# Side-chain changes in a nanobody against a PARP catalytic domain

The target, from a PARP catalytic domain-containing protein of Clupeocephala: KEFFIDEKEFFDPDYDFDFTNLSDSADCMRGNETYERPKGWYRMALKVKGKYPEGDAWLGTNGWRSNSVPGEWPVSYHGTGLEGERGIISSHYKAGDGQVYGRGIYSTPELHEAEKYSKTFTSGSTGKTYTVIMQNRINPKKRQICDKYWLIPVPEGTSADEEKRIVESSIRPYGVLIKE

The starting nanobody: QVQLQESGGGLVQPGGSLRLSCAASGFTSSIIGTGWFRQAPGKEREFVAASNRSGRRTNYADSVKGRFTISTDNAKNTVYLQMNSLNSGDTAVYYCAAEALFILKGFILIFDTYWGQGTQVTVSS

Predicted starting complex, target first:
């Protein structure tokens, strides 16, 4: 697929987090849901503060991760697949056909469920292997809870522009998780 | 979009030590791992050492274990290879490598590998 350099998402290293080395046993709450911290993963944080006109409440106060802030969204995970033979991994927040609980964007609060369907990428240049998972906040007023999955419905026939608008109001990535 | 420049190569006696440096510039916040490779004349490029972004997970080729140490200085965006107890089998051009992850809108992830130009290390008696 084509790369649009002017459309690059920027990382925010101040909010990176190394979950591979923390034995923090305290479970957390985010948006009235249990937050399964991604132990064993490294987070490259996305630059998301100030990105939306409604402010940052969906993300929690000043990036602090607790359930004490009204309006914050719970955490979900979205797996990644490979497109093409090498060097391109996509996590499309785009509705697919033939989905079990209807057409829409699927994510899950359960990290291992998202990992189950993600592909391992091996660098042809260095031989290192990686698995990548997207970490999101998802609007609890927009999701449907379907067993292990939280679904943002996107009706058949929705235009590409409207689907993008639905996604932006419903599910927002804030970290890219990497496991080696 | 990531540029790497090695330095610190040179001529050294057997048993000696040398420290290679690799300065990174450009989109260094996208780097997820770094490493060192080497290539002797007539041989294929071979793995020497690698480090993850945090510096806490490292691995080494068996031929250099215990003698070489990879490290990073995040304030300087610089990766080092400390080479001790050098022998003639270590003579090679040493290359710094970085793997970078870029994310585009629509959340398309691109892995890319960047290489330095190499620095010559020669161990001679």
């Amino acid at each position: 697929k084509e790369f649009f350099i002017d459309e690059k998402e920027f990382f925010d290293p101040d909010y990176d987090f190394d979950f591979t080395n923390l034995s923090d046993s305290a479970d957390c709450m985010r948006g009235n849901e249990t937050y399964e911290r991604p132990k064993g993963w490294y987070r490259m944080a996305l630059k998301v503060k100030g990105k939306y006109p409604e402010g940052d409440a969906w993300l929690g106060t000043n990036g602090w991760r607790s359930n004490s802030v009204p309006g914050e969204w719970p955490v979900s995970y979205h797996g990644t697949g490979l497109e093409g033979e090498r060097g391109i991994i996509s996590s499309h927040y785009k509705a697919g056909d033939g989905q079990v609980y209807g057409r829409g964007i699927y994510s899950t609060p359960e990290l291992h469920e998202a990992e189950k369907y993600s592909k391992t990428f091996t660098s042809g240049s260095t031989g290192k292997t990686y698995t990548v998972i997207m970490q999101n906040r998802i609007n609890p007023k927009k999701r449907q809870i379907c067993d292990k999955y939280w679904l943002i419905p996107v009706p058949e026939g929705t235009s590409a522009d409207e689907e993008k608008r639905i996604v932006e109001s419903s599910i927002r990535p804030y970290g890219v998780l990497i496991k080696e | 979009q990531v540029q790497l420049q090695e330095s610190g190569g040179g001529l050294v006696q057997p048993g000696g030590s040398l420290r290679l440096s690799c300065a990174a510039s450009g989109f260094t916040s996208s780097i997820i791992g770094t490493g060192w490779f080497r290539q002797a004349p007539g041989k294929e490029r071979e793995f020497v050492a690698a480090s993850n972004r945090s510096g806490r997970r490292t691995n080494y080729a068996d031929s250099v274990k215990g003698r070489f140490t990879i490290s990073t200085d995040n304030a300087k965006n610089t990766v080092y290879l400390q080479m001790n107890s050098l022998n003639s089998g270590d003579t090679a051009v040493y290359y710094c490598a970085a793997e970078a992850l870029f994310i585009l809108k629509g959340f398309i992830l691109i892995f890319d590998t960047y290489w330095g130009q190499g620095t010559q290390v020669t161990v001679s008696s």

In the starting model, the binder's CDR3 lay across a hydrophobic surface that included target F3, F11, L46, F121 and M134, while CDR2 arginines paired with target D16 and D18. Binder E99 hydrogen-bonded to target S123, T126 and Y130. Numbering is sequential along each chain and follows no antibody scheme.

Every structure and every verdict on binding here came from computation, not experiment. In each round, a script changed the best design so far, the incumbent.

## Round 1: G33E and L101E

The predicted effect of G33E and L101E on affinity was severely detrimental. No reliable pose emerged. Binder G33 had lacked steady contacts, while L101 had grazed target F11, M44, V176 and I178. A carboxylate among those nonpolar residues would shed water without finding a partner, a plausible cause of the loss.

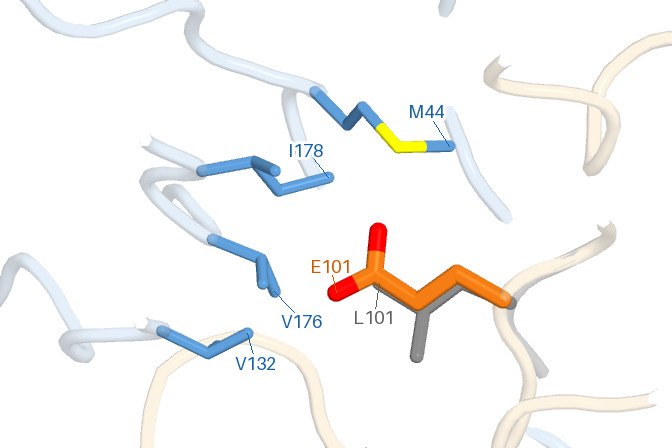
L101E on the earlier pose near target M44, V132, V176 and I178, with the old side chain gray, the new orange and target residues blue. Throughout, dashed lines are the polar contacts of just the one model drawn; a bond that most other predictions lack is treated as absent in the text.

## Round 2: G33E and L104G

Predicted binding improved with G33E and L104G, and this variant became the incumbent. The pose shifted. Binder E33 hydrogen-bonded to target S123, T126 and Y130 and formed a salt bridge with K128, while G104 gave up the leucine's contact with target F3. These donors and the nearby positive charge suited a glutamate, probably explaining the gain and pointing to L101E as the earlier liability.

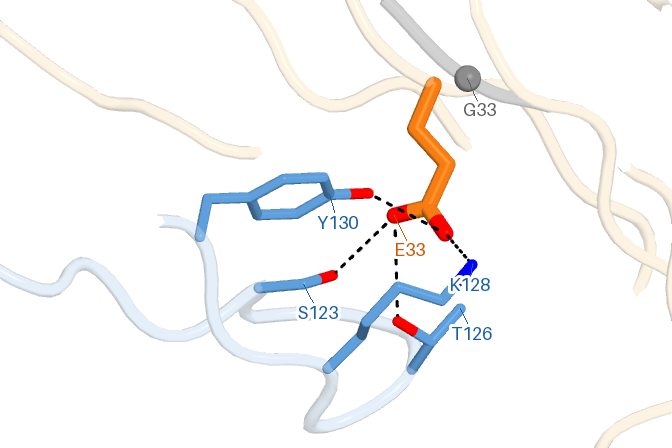
G33E with target S123, T126, K128 and Y130.

## Round 3: R57F and L109R

R57F and L109R yielded a binder expected to grip far less firmly than the incumbent. It could not be placed with confidence. Binder R57 had only brushed target T20 and E180, but L109 had rested against T80 and V132. Forcing a long, charged arginine into that snug position was the likelier problem.

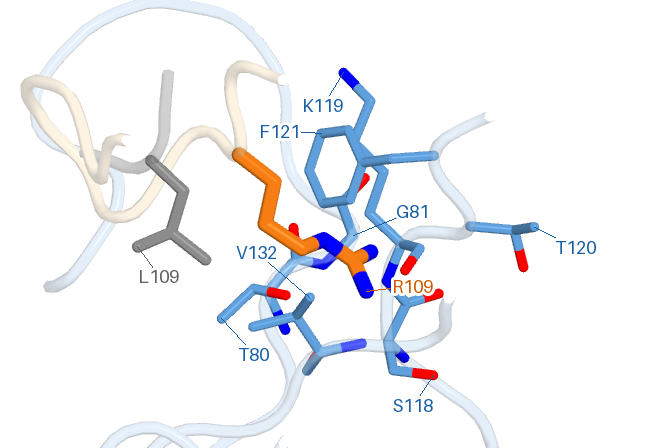
L109R on the earlier pose near target T80, F121 and V132.

## Round 4: S30P and I32L

The variant with S30P and I32L showed a large predicted affinity loss. Its pose was uncertain. In CDR1, S30 had touched target F11, and I32 had nestled against M44, Y130 and I178. Proline restricts the backbone and leucine branches differently from isoleucine, so either could have spoiled the fit.

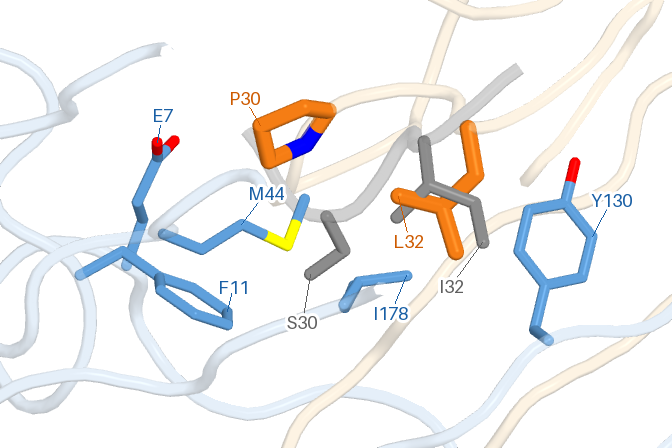
S30P and I32L with target E7, F11, M44, Y130 and I178.

## Round 5: F102V and F107Y

Owing to F102V and F107Y, the modelled interaction was badly undermined. Binder V102 reached target F3, where the phenylalanine had held no steady contact. However, the pose shifted: Y107 left target M134 and P173 to skim R86 through I89, and binder L109 lost T80 and V132. The damage may have come from this displacement rather than from either side chain in itself.

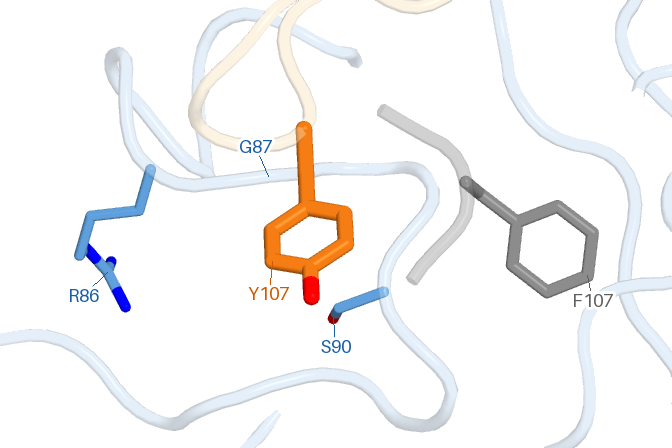
F107Y near target R86, G87 and S90, with the old binder laid onto the new pose.

## Round 6: G106S, F111D and T113L

With G106S, F111D and T113L, predicted affinity fell steeply. No dependable pose remained. Binder G106 had grazed target I88, F111 had lain against F121, S123 and Y130, and T113 had hydrogen-bonded to the G124 backbone. Aspartate could not replace aromatic packing, nor leucine a hydroxyl, so several causes were plausible.

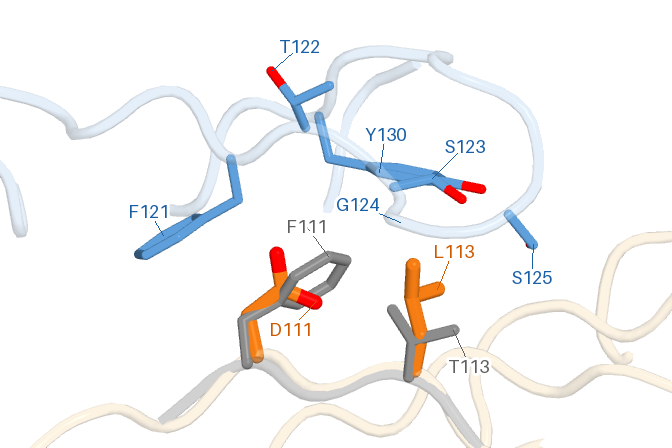
F111D and T113L on the earlier pose near target F121, S123, G124, S125 and Y130.

## Round 7: R53G and K105Y

The computed effect of R53G and K105Y on affinity was detrimental. Binder Y105 found target I89 and K94, where the lysine had had no steady partner. G53, however, surrendered the arginine's salt bridge to target D16 and its packing against Y42 and M44, which apparently outweighed that gain.

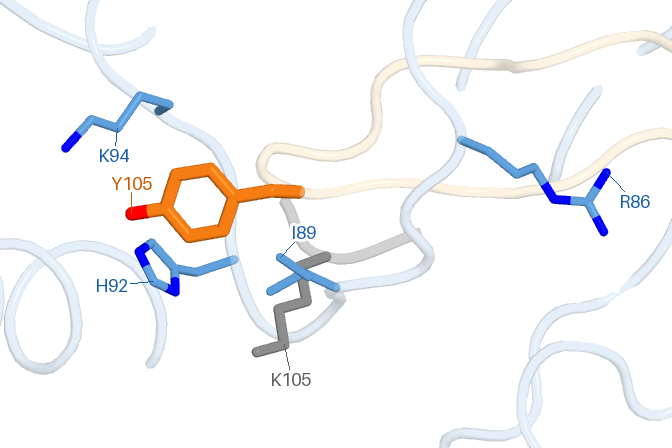
K105Y with target R86, I89, H92 and K94.

## Round 8: G104S and F107I

Predicted binding worsened with G104S and F107I. Binder S104 gained contact with target F3, but I107 only brushed M134 and P173, where the phenylalanine had sat firmly. A shorter, branched side chain probably could not cover this patch as a ring did.

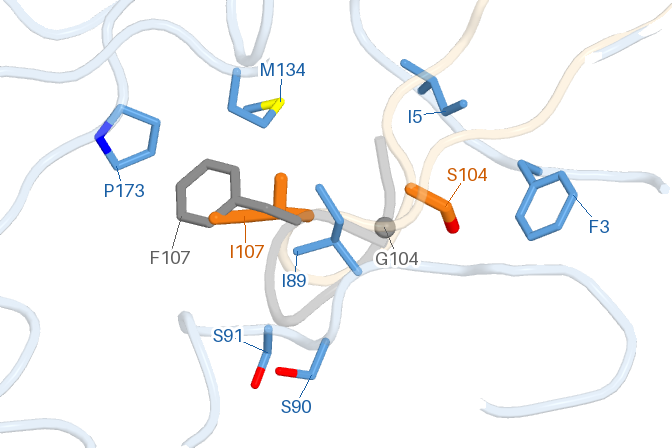
F107I and G104S with target F3, I89, M134 and P173.

## Round 9: S29G, S54G and I103P

S29G, S54G and I103P produced a binder with a weaker predicted grip. In a shifted pose, binder G29 traded packing against target P13 for a backbone hydrogen bond to E7, and G54 lost faint contacts with D18 and Y42. Binder P103 kept target F10 but lost F11. Reduced nonpolar contact offered a possible explanation.

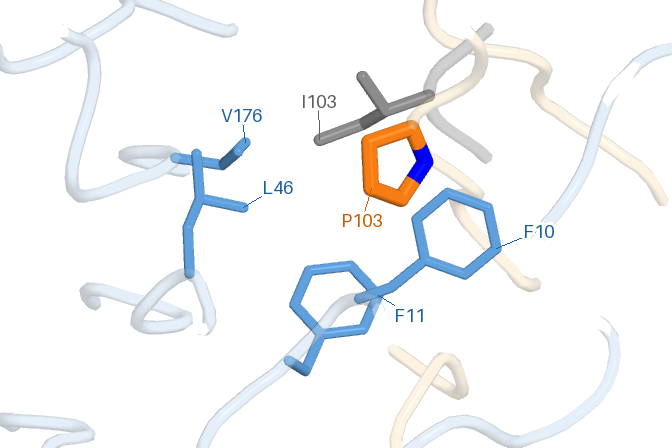
I103P with target F10, F11, L46 and V176.

## Round 10: F27D, F102L and L109A

The variant with F27D, F102L and L109A registered a predicted affinity loss. Binder L102 gained target F3 and I5, but D27 lost the ring's contact with target E7, and A109 retained V132 without T80. Placing an acid near a glutamate and shrinking a packed leucine could each have been costly.

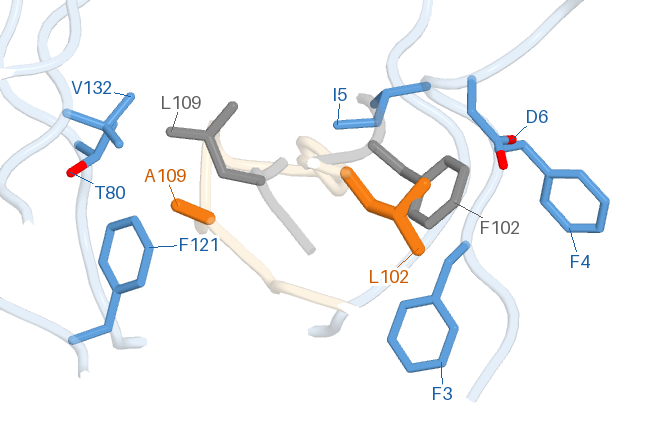
L109A and F102L with target F3, I5, T80 and V132.

## Round 11: R57S and F102L

Through R57S and F102L, the modelled interaction was reinforced, giving a new incumbent. The changed residues' contacts did little to explain this: binder S57 only grazed target K128 and E180, and L102 had no steady partner. Elsewhere, binder N52 gained a hydrogen bond to target E180, perhaps because the smaller serine left room, and E33 settled against target T126.

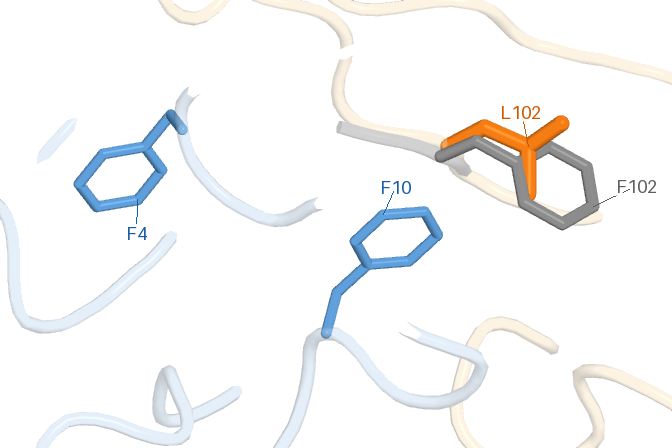
F102L with target F4 and F10.

## Round 12: F107Y, I108P and I110K

With F107Y, I108P and I110K, predicted affinity rose, and all three were carried forward. Binder Y107 stayed against target M134 and P173, so tyrosine could fit here despite round 5. Binder P108 lay against target F4, whereas the isoleucine had touched E83, and K110 also reached F4, where its predecessor had lacked steady contact. The proline ring and lysine's methylenes both suited an aromatic partner, though no change was isolated.

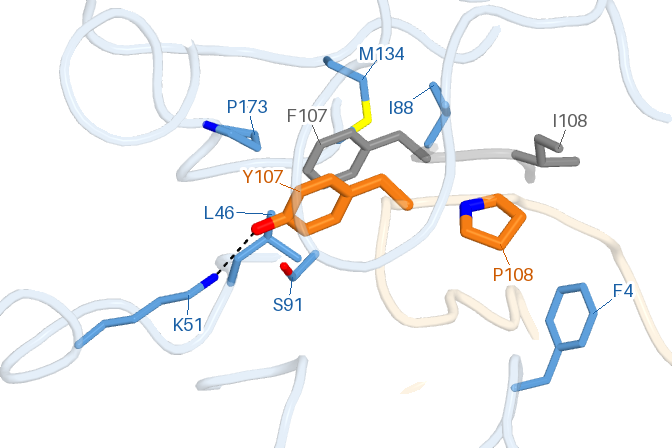
F107Y and I108P with target F4, M134 and P173.

## Round 13: L102D, G104E and G106L

The predicted effect of L102D, G104E and G106L on affinity was strongly detrimental. Binder D102 lost the contacts with target F4 and I5 that the leucine made in the incumbent, E104 merely grazed I5, and L106 met F10 in a shifted pose. Binder L101 also left target M44 and V176. The acids probably mismatched this oily surface, and replacing the glycines may have reshaped the loop.

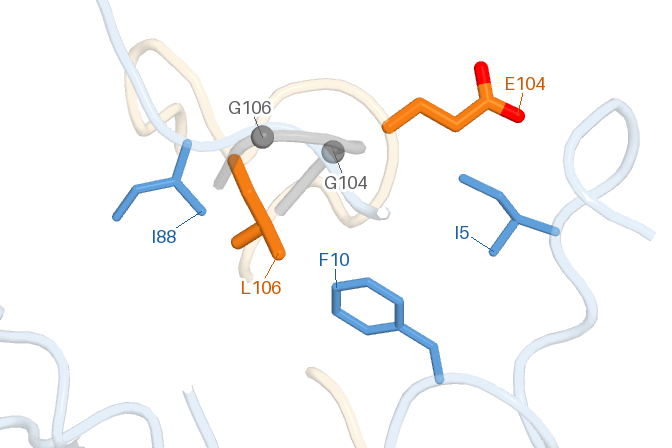
G106L and G104E near target I5, F10 and I88, with the old binder laid onto the new pose.

## Round 14: S54T, R56S and K110T

Computed binding worsened with S54T, R56S and K110T. Binder T54 preserved contact with target Y42, but S56 lost the arginine's salt bridge to D18, hydrogen bond to T20 and packing against N21. Binder T110 lost target F4. Serine at 56 and threonine at 110 both seemed too short to reach.

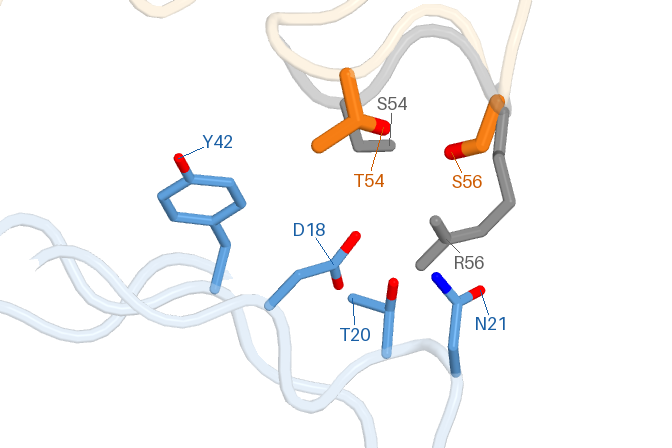
S54T and R56S with target D18, T20, N21 and Y42.

## Round 15: R53L, A97L and F111Y

R53L, A97L and F111Y gave a binder expected to hold the target far less firmly. Binder L53 kept target Y42 but lost the D16 salt bridge, and L97, like the alanine, only skimmed S125. Binder Y111 kept target F121 while exchanging Y130 for S123. As in round 7, losing the charge pair probably contributed.

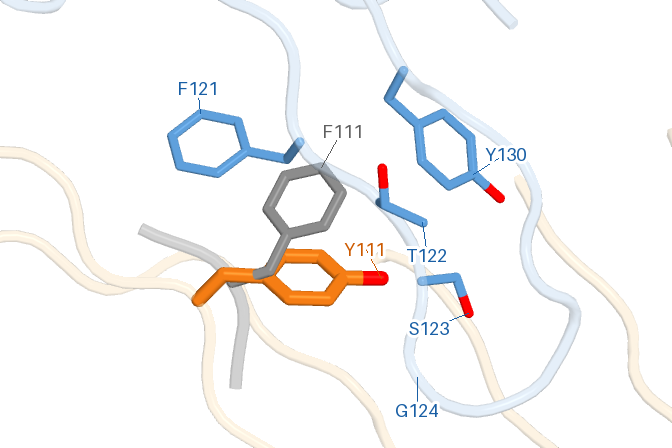
F111Y with target F121, S123 and Y130.

## Round 16: K105P and F111L

The variant with K105P and F111L was predicted to bind about as well as the incumbent, which was retained. Binder P105 exchanged target S90 for F3, I5 and I89, while L111 kept F121 but lost Y130. New nonpolar contacts may have balanced those lost.

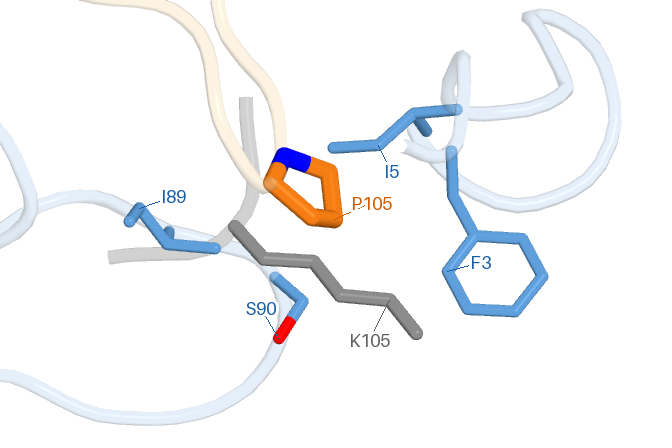
K105P near target F3, I5, I89 and S90, with the old binder laid onto the new pose.

## The resulting design

The best design came from round 12 and carried G33E, R57S, F102L, L104G, F107Y, I108P and I110K. Its interface was modelled with confidence, and its predicted binding far exceeded that of the start.

Its sequence: QVQLQESGGGLVQPGGSLRLSCAASGFTSSIIETGWFRQAPGKEREFVAASNRSGRSTNYADSVKGRFTISTDNAKNTVYLQMNSLNSGDTAVYYCAAEALLIGKGYPLKFDTYWGQGTQVTVSS

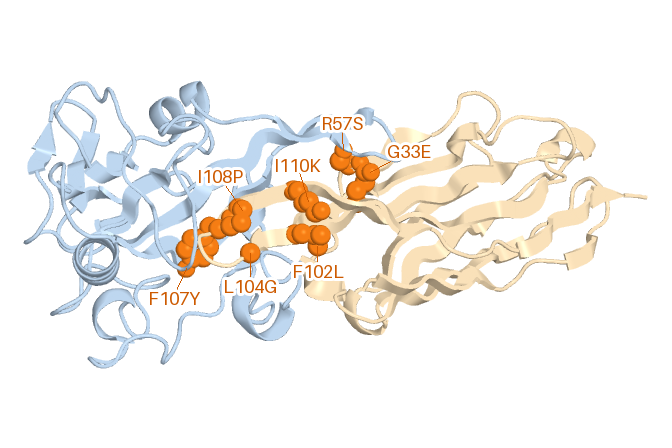
The final complex, with the target pale blue, the binder pale orange and side chains differing from the start as orange spheres.

## What this target wanted

The predictions favored polar anchors around a hydrophobic core, although changes were always tested in combination. The anchors were binder E33, facing target S123, T126 and Y130, and arginines at binder 53 and 56, facing target D16 and D18. A small serine at binder 57 accompanied hydrogen bonding to target E180.

In the core, they favored binder I32 against target M44, Y130 and I178, L101 against M44 and V176, I103 against F10 and F11, and L109 against F121 and V132. Binder 107 was best served by an aromatic ring on target M134 and P173, and binder 111 by phenylalanine, or possibly leucine, on target F121. Binder L102, P108 and K110 together covered target F4.

The predictions argued against acids at binder 101, 102 and 111, against arginine or alanine at 109, and against removing the arginines at 53 and 56. New contacts elsewhere generally did not make up for losing these interactions.